Minibinder variants against an HTH hxlR-type domain-containing protein

The target was an HTH hxlR-type domain-containing protein from Burkholderiaceae.

Target sequence: MKSACYAQCIMKATSTVLSDCSIAATLSLIGEKWTILILRDIFHGVTRFDDFLRRLECSPAVLSARLKTLTEAGLLRRVGYKEPGERERFEYRPTRAAVELLPVLVGLMQWGDRHLAAGGTGPVEIRSRQNGQRVSVALVDEDGQAVSPSDMAVIPLATPGAPQD

Starting binder sequence: MTAYEYFLAIYWMIYEYLVETGASDEEFDRLFDDLRRRYRDIIRRARDRGRGLGSDRTRREFERLYDDFERELERGRARQ

In silico complex, binder last:
Amino acid sequence: MKSACYAQCIMKATSTVLSDCSIAATLSLIGEKWTILILRDIFHGVTRFDDFLRRLECSPAVLSARLKTLTEAGLLRRVGYKEPGERERFEYRPTRAAVELLPVLVGLMQWGDRHLAAGGTGPVEIRSRQNGQRVSVALVDEDGQAVSPSDMAVIPLATPGAPQD
Amino acid sequence: MTAYEYFLAIYWMIYEYLVETGASDEEFDRLFDDLRRRYRDIIRRARDRGRGLGSDRTRREFERLYDDFERELERGRARQ
Repeated sequence: MKSACYAQCIMKATSTVLSDCSIAATLSLIGEKWTILILRDIFHGVTRFDDFLRRLECSPAVLSARLKTLTEAGLLRRVGYKEPGERERFEYRPTRAAVELLPVLVGLMQWGDRHLAAGGTGPVEIRSRQNGQRVSVALVDEDGQAVSPSDMAVIPLATPGAPQD
Repeated sequence: MTAYEYFLAIYWMIYEYLVETGASDEEFDRLFDDLRRRYRDIIRRARDRGRGLGSDRTRREFERLYDDFERELERGRARQ
């Protein structure tokens, strides 16, 4: 192993590059298990705290903290409403930013089905309502054409303030 | 399709509309509240009349709800 001083410089440079990564930035918001599962349940129409609590095996304190984090991050809105003759209630509704995470959740589900579920099939599949065919996520270019991973080029871009040689 | 599957299909239609058009929070909330109210009304009517949620009458009510939202959202897109 290189000296502690040299190793620390290498680690700092590597950490700076990773901290500029959009994936790392996303994980700072949703990289916790319960946060992802809340978003999953949002896409299943769950909006109320007690409904989340029944579906998730986390504590009320953990659930409350994760919902607060998602709200402060702009992925959920906490919306009050009151029906006639009832106490005021609150719901958590996704923002546009959260809805744009749907393909990520589908990707996680399909990967888990293929690699972790017995028989390669999970409890849920997604189908087009128009033709009944299965839906999957894919890499596409600007024209909507599928791109295989072997045809991808990862091009680093300079960012303001990023370390240079 | 089950009653829940109709709800979820319309729920996702509203979200897709939000992403595509940038609809305001107020417009989204009106659409979502309308969905919830009308969905619950269909279930309540089926229960009050002794019909199963899979009965032809109740399925037609869900289909009309789906079609109503589809048309309303398409009109909203055309105004973009």

All structures and outcomes were computed rather than measured, so every statement about binding is a prediction drawn from a modelled interface.

The first candidate, L8R in binder helix 1, gave a predicted loss against the starting design. The leucine had rested against target H44, whereas the arginine variant could not be placed reliably on the target. A long, charged side chain may have been a poor substitute for a nonpolar surface against the histidine ring.

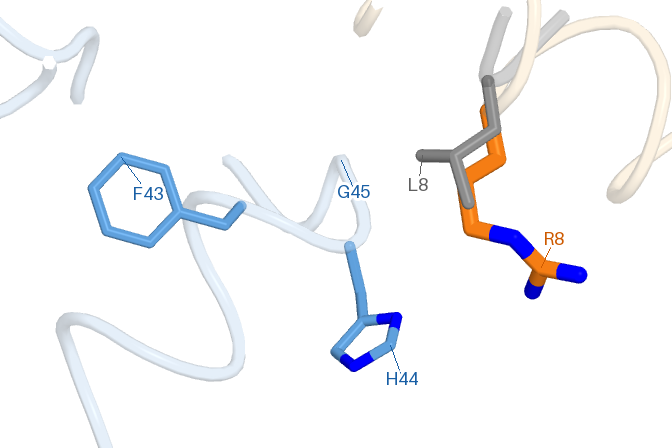
L8R beside target F43, H44 and G45, with the old side chain in gray, the new one in orange and target residues in blue. These views use one predicted model apiece and draw its polar contacts as dashes; only those that persist from model to model count as bonds in the text.

With D29E in helix 2, predicted affinity fell sharply. The aspartate had formed salt bridges with target R77 and R93, and the glutamate variant had no dependable binding arrangement. Since the charge was unchanged, the extra methylene probably put the carboxylate out of register with these arginines.

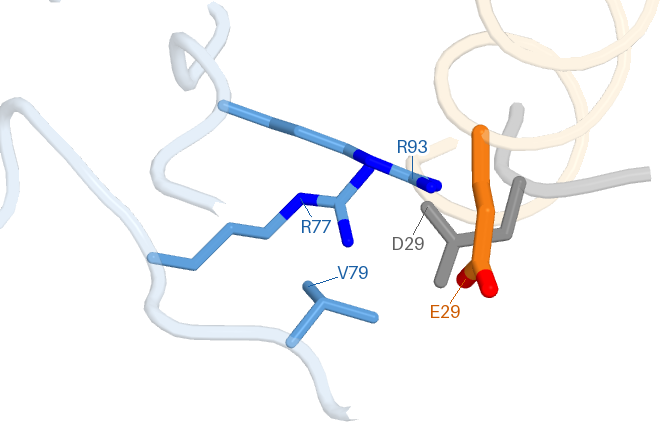
D29E with target R77, V79 and R93.

Y4L in helix 1 came out behind in the prediction, leaving the starting sequence as the working design. The tyrosine had hydrogen-bonded to the backbone of target H44, which a leucine side chain cannot do. The variant's placement was uncertain, however, so the loss could not be pinned on that bond.

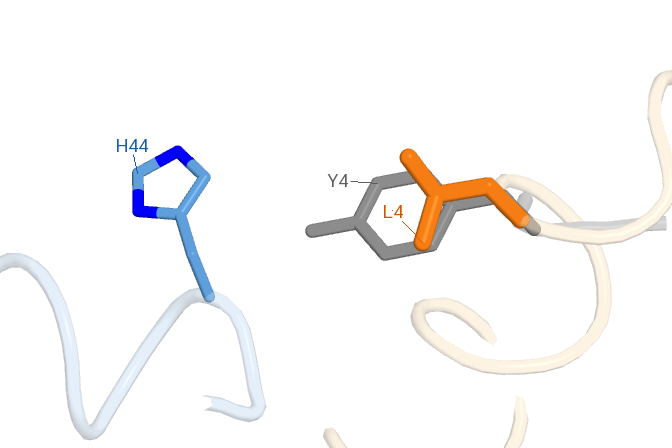
Y4L next to target H44.

L18Y in helix 1 produced a large predicted gain and became the working design. Leucine had contacted only target R96. Tyrosine lay against target T95, R96 and V99, hydrogen-bonded to the R96 backbone, and also bonded to R96 through its own backbone. Its larger, partly polar side chain seemed to cover this patch more fully. Elsewhere, binder Y4 gained a hydrogen bond to target H44, and binder Y15 met target F43. A backbone bond to target R96 shifted from binder V19 to A23, and binder F28 lost contact with target R93.

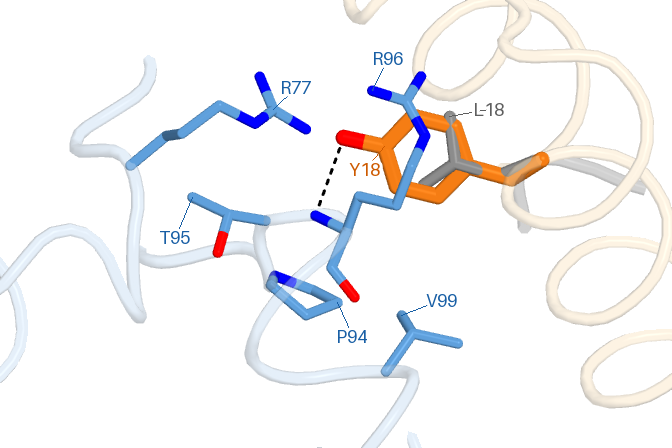
L18Y among target R77, P94, T95, R96 and V99.

F28Y in helix 2 left predicted affinity about level and was not kept. Either ring sat against target P94, and the added hydroxyl found no hydrogen-bond partner on the target. Binder R40 also came near the like-charged target R48, without an evident net cost.

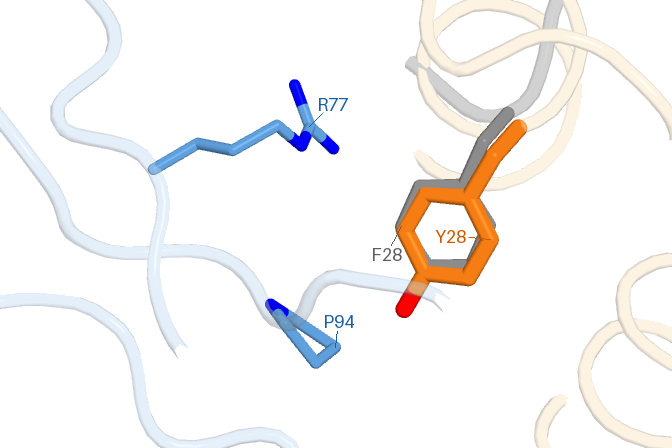
F28Y alongside target R77 and P94.

The modelled interface deteriorated with F32Y in helix 2. Phenylalanine had fitted against target T47 and R93, but tyrosine kept only R93. Binder Y15 lost target F43, and binder Y18 lost both target V99 and its bond to the R96 backbone. Binder R36 reached target Y81, while binder R40 paired with target E83 but approached the positive R48. These scattered changes suggested that accommodating the hydroxyl shifted the binder.

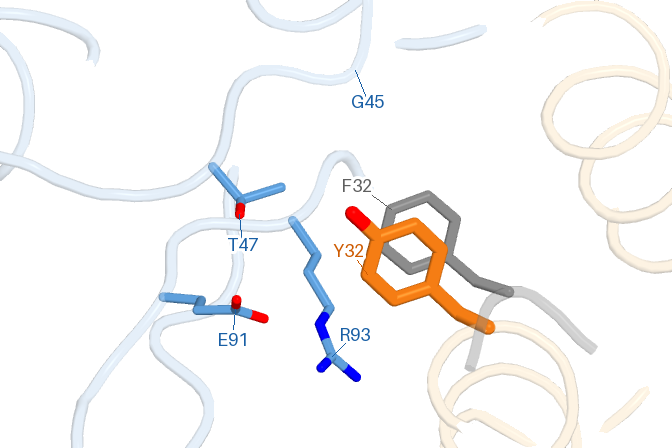
F32Y with target G45, T47, E91 and R93.

Y66M in helix 3 came out ahead in the prediction and joined L18Y in the working design. The tyrosine had leaned on target R129 and hydrogen-bonded to it, whereas the more flexible methionine only grazed it. The contacts did not explain the improvement.

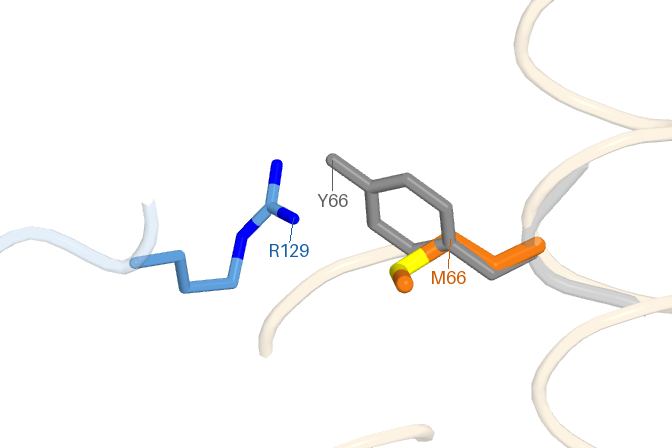
Y66M near target R129.

F32K was expected to reduce affinity greatly. In place of a helix 2 ring seated against target T47 and R93, it offered a flexible, positive side chain, and no convincing complex emerged. Loss of the ring's packing and repulsion from target R93 were both plausible causes.

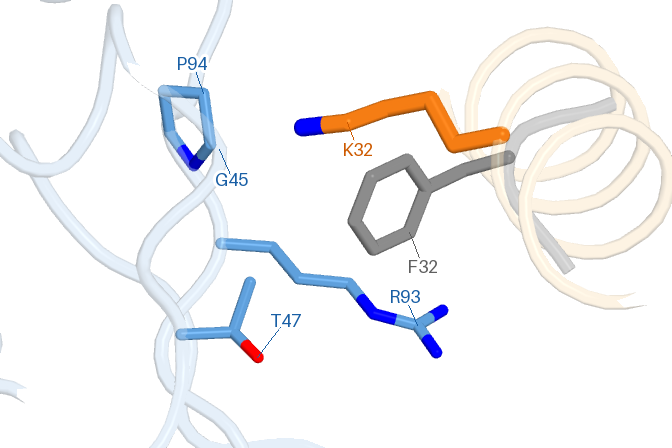
F32K amid target G45, T47, R93 and P94.

D33F in helix 2 brought a large predicted loss. The aspartate had formed a salt bridge with target R93, despite lying near the negative target E91. Phenylalanine still touched R93 but could not pair with its charge, and binder Y4 lost a hydrogen bond to target H44. The salt bridge apparently mattered more than any repulsion from E91.

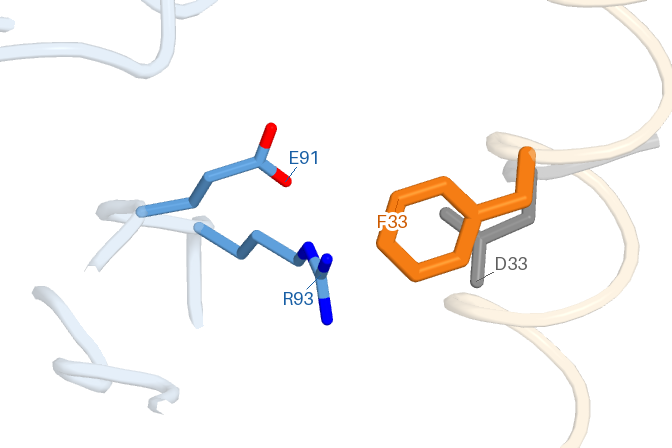
D33F beside target E91 and R93.

Predicted affinity fell with A9D in helix 1. Alanine had only brushed target R129, and aspartate made fuller contact, though without a salt bridge. Binder W12 gained contact with target I126 and binder M13 with target R129, while binder F7 left target G45. The added contacts did not account for the loss, although partly burying an unpaired carboxylate may have been costly.

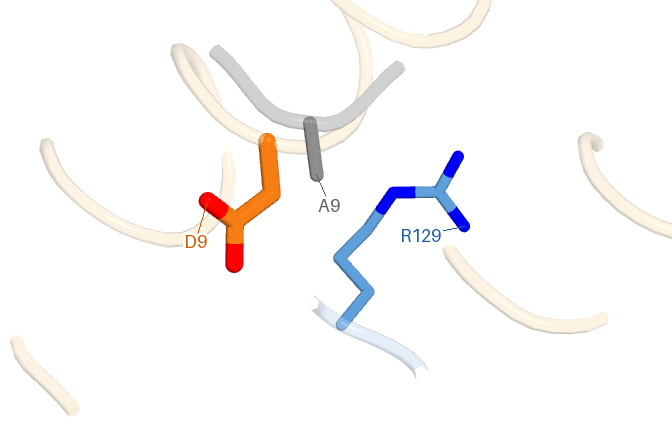
A9D next to target R129.

F32G came out far behind in the prediction. With no side chain, this helix 2 position gave up target T47 and R93. The effect extended to helix 1, where F7 lost target G45, and Y11 lost target F43 and its hydrogen bond to the target I42 backbone. The phenylalanine therefore appeared to help seat both helices.

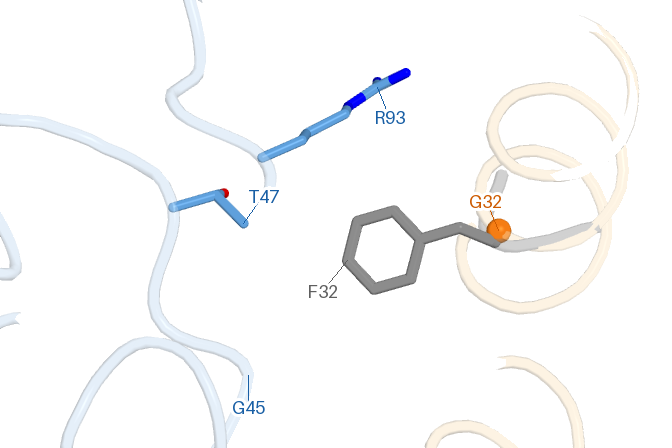
F32G with target G45, T47 and R93.

The modelled interface improved with Y15L in helix 1, which was carried forward with L18Y and Y66M. Leucine retained contact with target F43 and V99, while giving up the tyrosine's contact with target P94 and its hydrogen bond to the I42 backbone. Binder V19 now reached target R96 and binder F28 regained target R93, although binder F7 lost target G45 and binder G22 lost a backbone bond to target R96. A smaller hydrophobic side chain may have suited this nonpolar patch and let its neighbours settle.

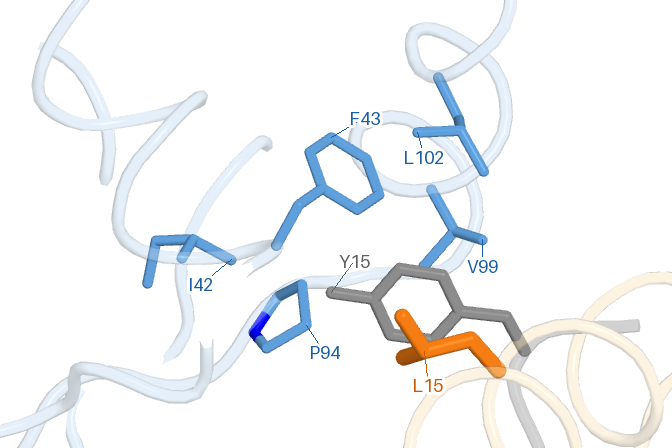
Y15L among target I42, F43, P94, V99 and L102.

E70D in helix 3 made no appreciable difference to the prediction and was not adopted. Glutamate had only skimmed target R129, and the shorter aspartate had no lasting target contact. There was presumably little to lose at this peripheral position.

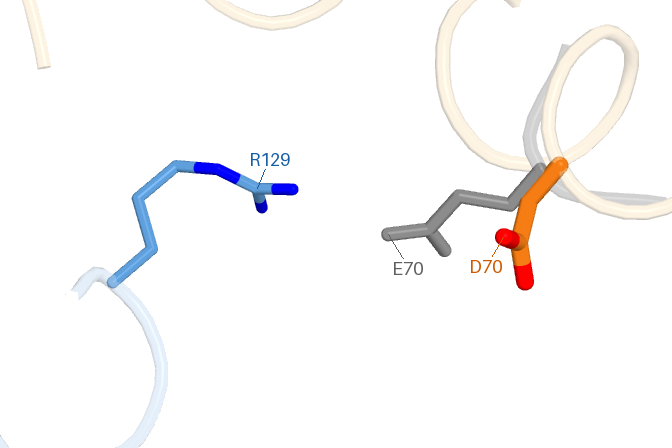
E70D near target R129.

Y4S in helix 1 came out about even in the prediction, and the working design kept its tyrosine. That residue had hydrogen-bonded to target H44, including its backbone, while serine made no consistent contact. These bonds thus looked dispensable here. The earlier Y4L loss might have reflected leucine itself or the different sequence in which it was tried.

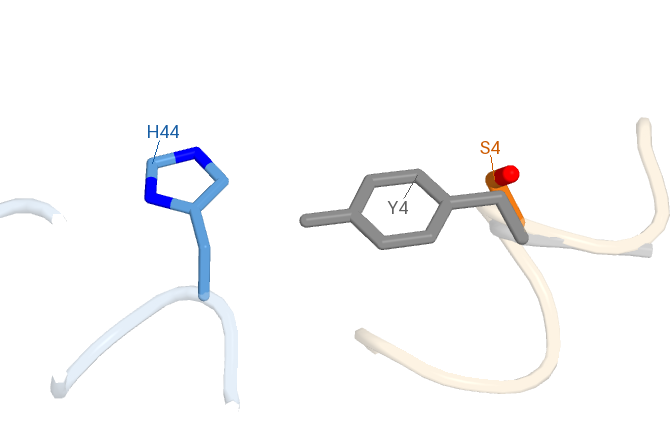
Y4S beside target H44.

Y11I in helix 1 was expected to reduce affinity. Tyrosine had lain against target F43 and G45 and hydrogen-bonded to the backbone of target I42. Isoleucine scarcely reached F43 and G45, and binder A9 lost its contact with target R129. The shorter, branched side chain probably lacked both the reach and the hydroxyl that this site favored.

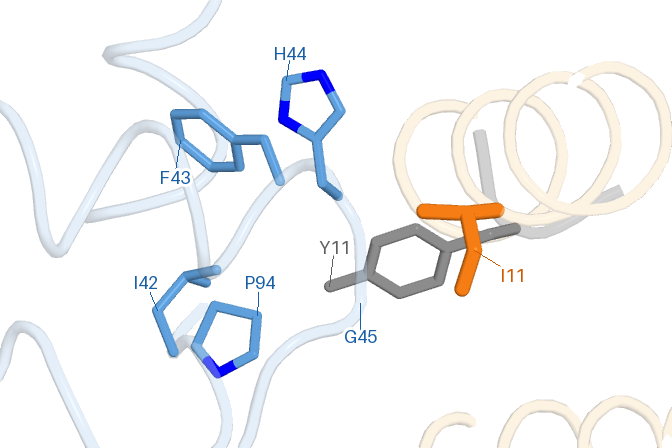
Y11I with target I42, F43, H44, G45 and P94.

Predicted affinity held roughly steady with R36K in helix 2, which was not retained. Lysine preserved the salt bridge to target E91 and remained near the positive target R93, though no longer near R48. Both it and binder D33 picked up contact with target Y81. Either positive side chain seemed adequate for pairing with E91.

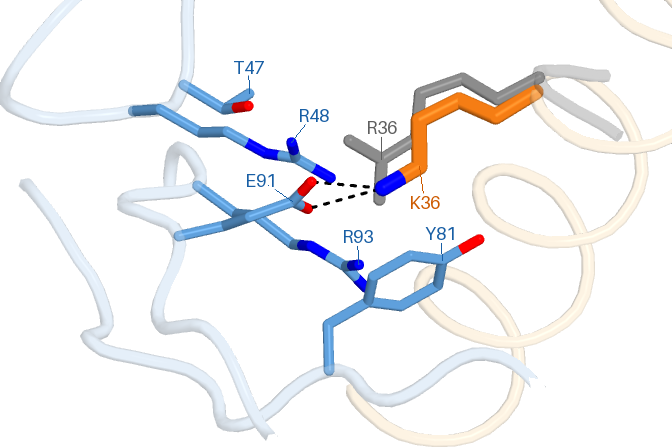
R36K amid target T47, R48, Y81, E91 and R93.

V19A in helix 1 was essentially neutral in the prediction, and valine stayed. Valine had touched target R96, V99 and E100, whereas alanine reached only V99, and binder A9 also lost target R129. The forfeited contacts apparently contributed little.

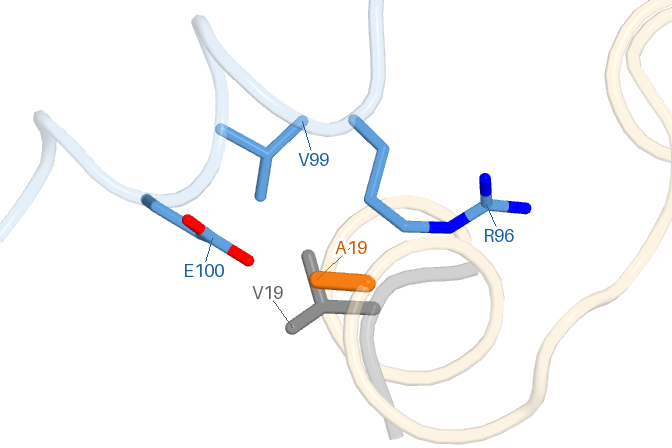
V19A alongside target R96, V99 and E100.

With Y11S, the modelled interface deteriorated markedly. Serine kept neither the tyrosine's contacts with target F43 and G45 nor its bond to the I42 backbone. Binder A9, V19 and F28 also lost target R129, E100 and P94, respectively. Together with the milder loss from isoleucine, this suggested that the position needed bulk, and that a hydroxyl on a short side chain was no substitute.

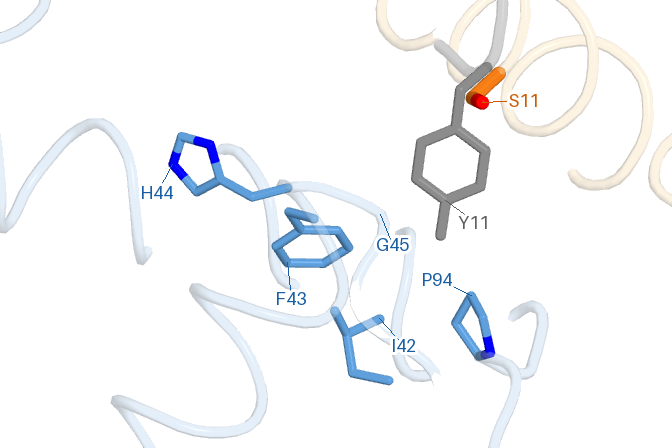
Y11S beside target I42, F43, H44, G45 and P94.

The best design overall carried Y15L, L18Y and Y66M. It came out far ahead of the start in the prediction, with a confidently modelled interface.

Final binder sequence: MTAYEYFLAIYWMILEYYVETGASDEEFDRLFDDLRRRYRDIIRRARDRGRGLGSDRTRREFERLMDDFERELERGRARQ

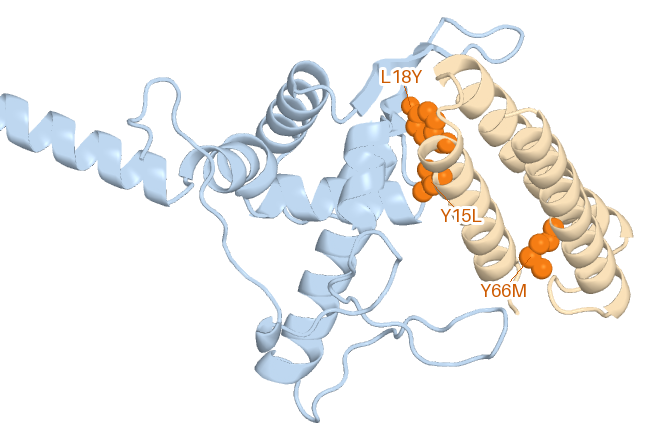
The final complex, with the target in pale blue, the binder in pale orange and the side chains changed by Y15L, L18Y and Y66M as orange spheres.

Against this target, the predictions favored an interface carried by binder helices 1 and 2. On helix 1, they preferred tyrosine at 11 to reach target I42, F43 and G45, the smaller leucine at 15 against target F43 and V99, and tyrosine at 18 against target T95 and R96. Leucine at 8 suited target H44. Binder W12 also contacted target F43 and L102, but was never varied.

On helix 2, the predictions favored aspartate at 29 to pair with target R77 and R93, aspartate at 33 to pair with R93, and phenylalanine at 32 against target T47 and R93. On helix 3, methionine was preferred to tyrosine at 66, for reasons that remained unclear. Y4S, V19A, F28Y, R36K and E70D were each tolerated singly.

The changes to avoid, according to the predictions, were arginine at 8, aspartate at 9, smaller side chains at 11, a hydrophobic ring in place of the acid at 33 and, at least in the starting sequence, leucine at 4. Positions 29 and 32 appeared particularly sensitive to shape, since even an extra methylene at the former or an added hydroxyl at the latter lowered predicted affinity.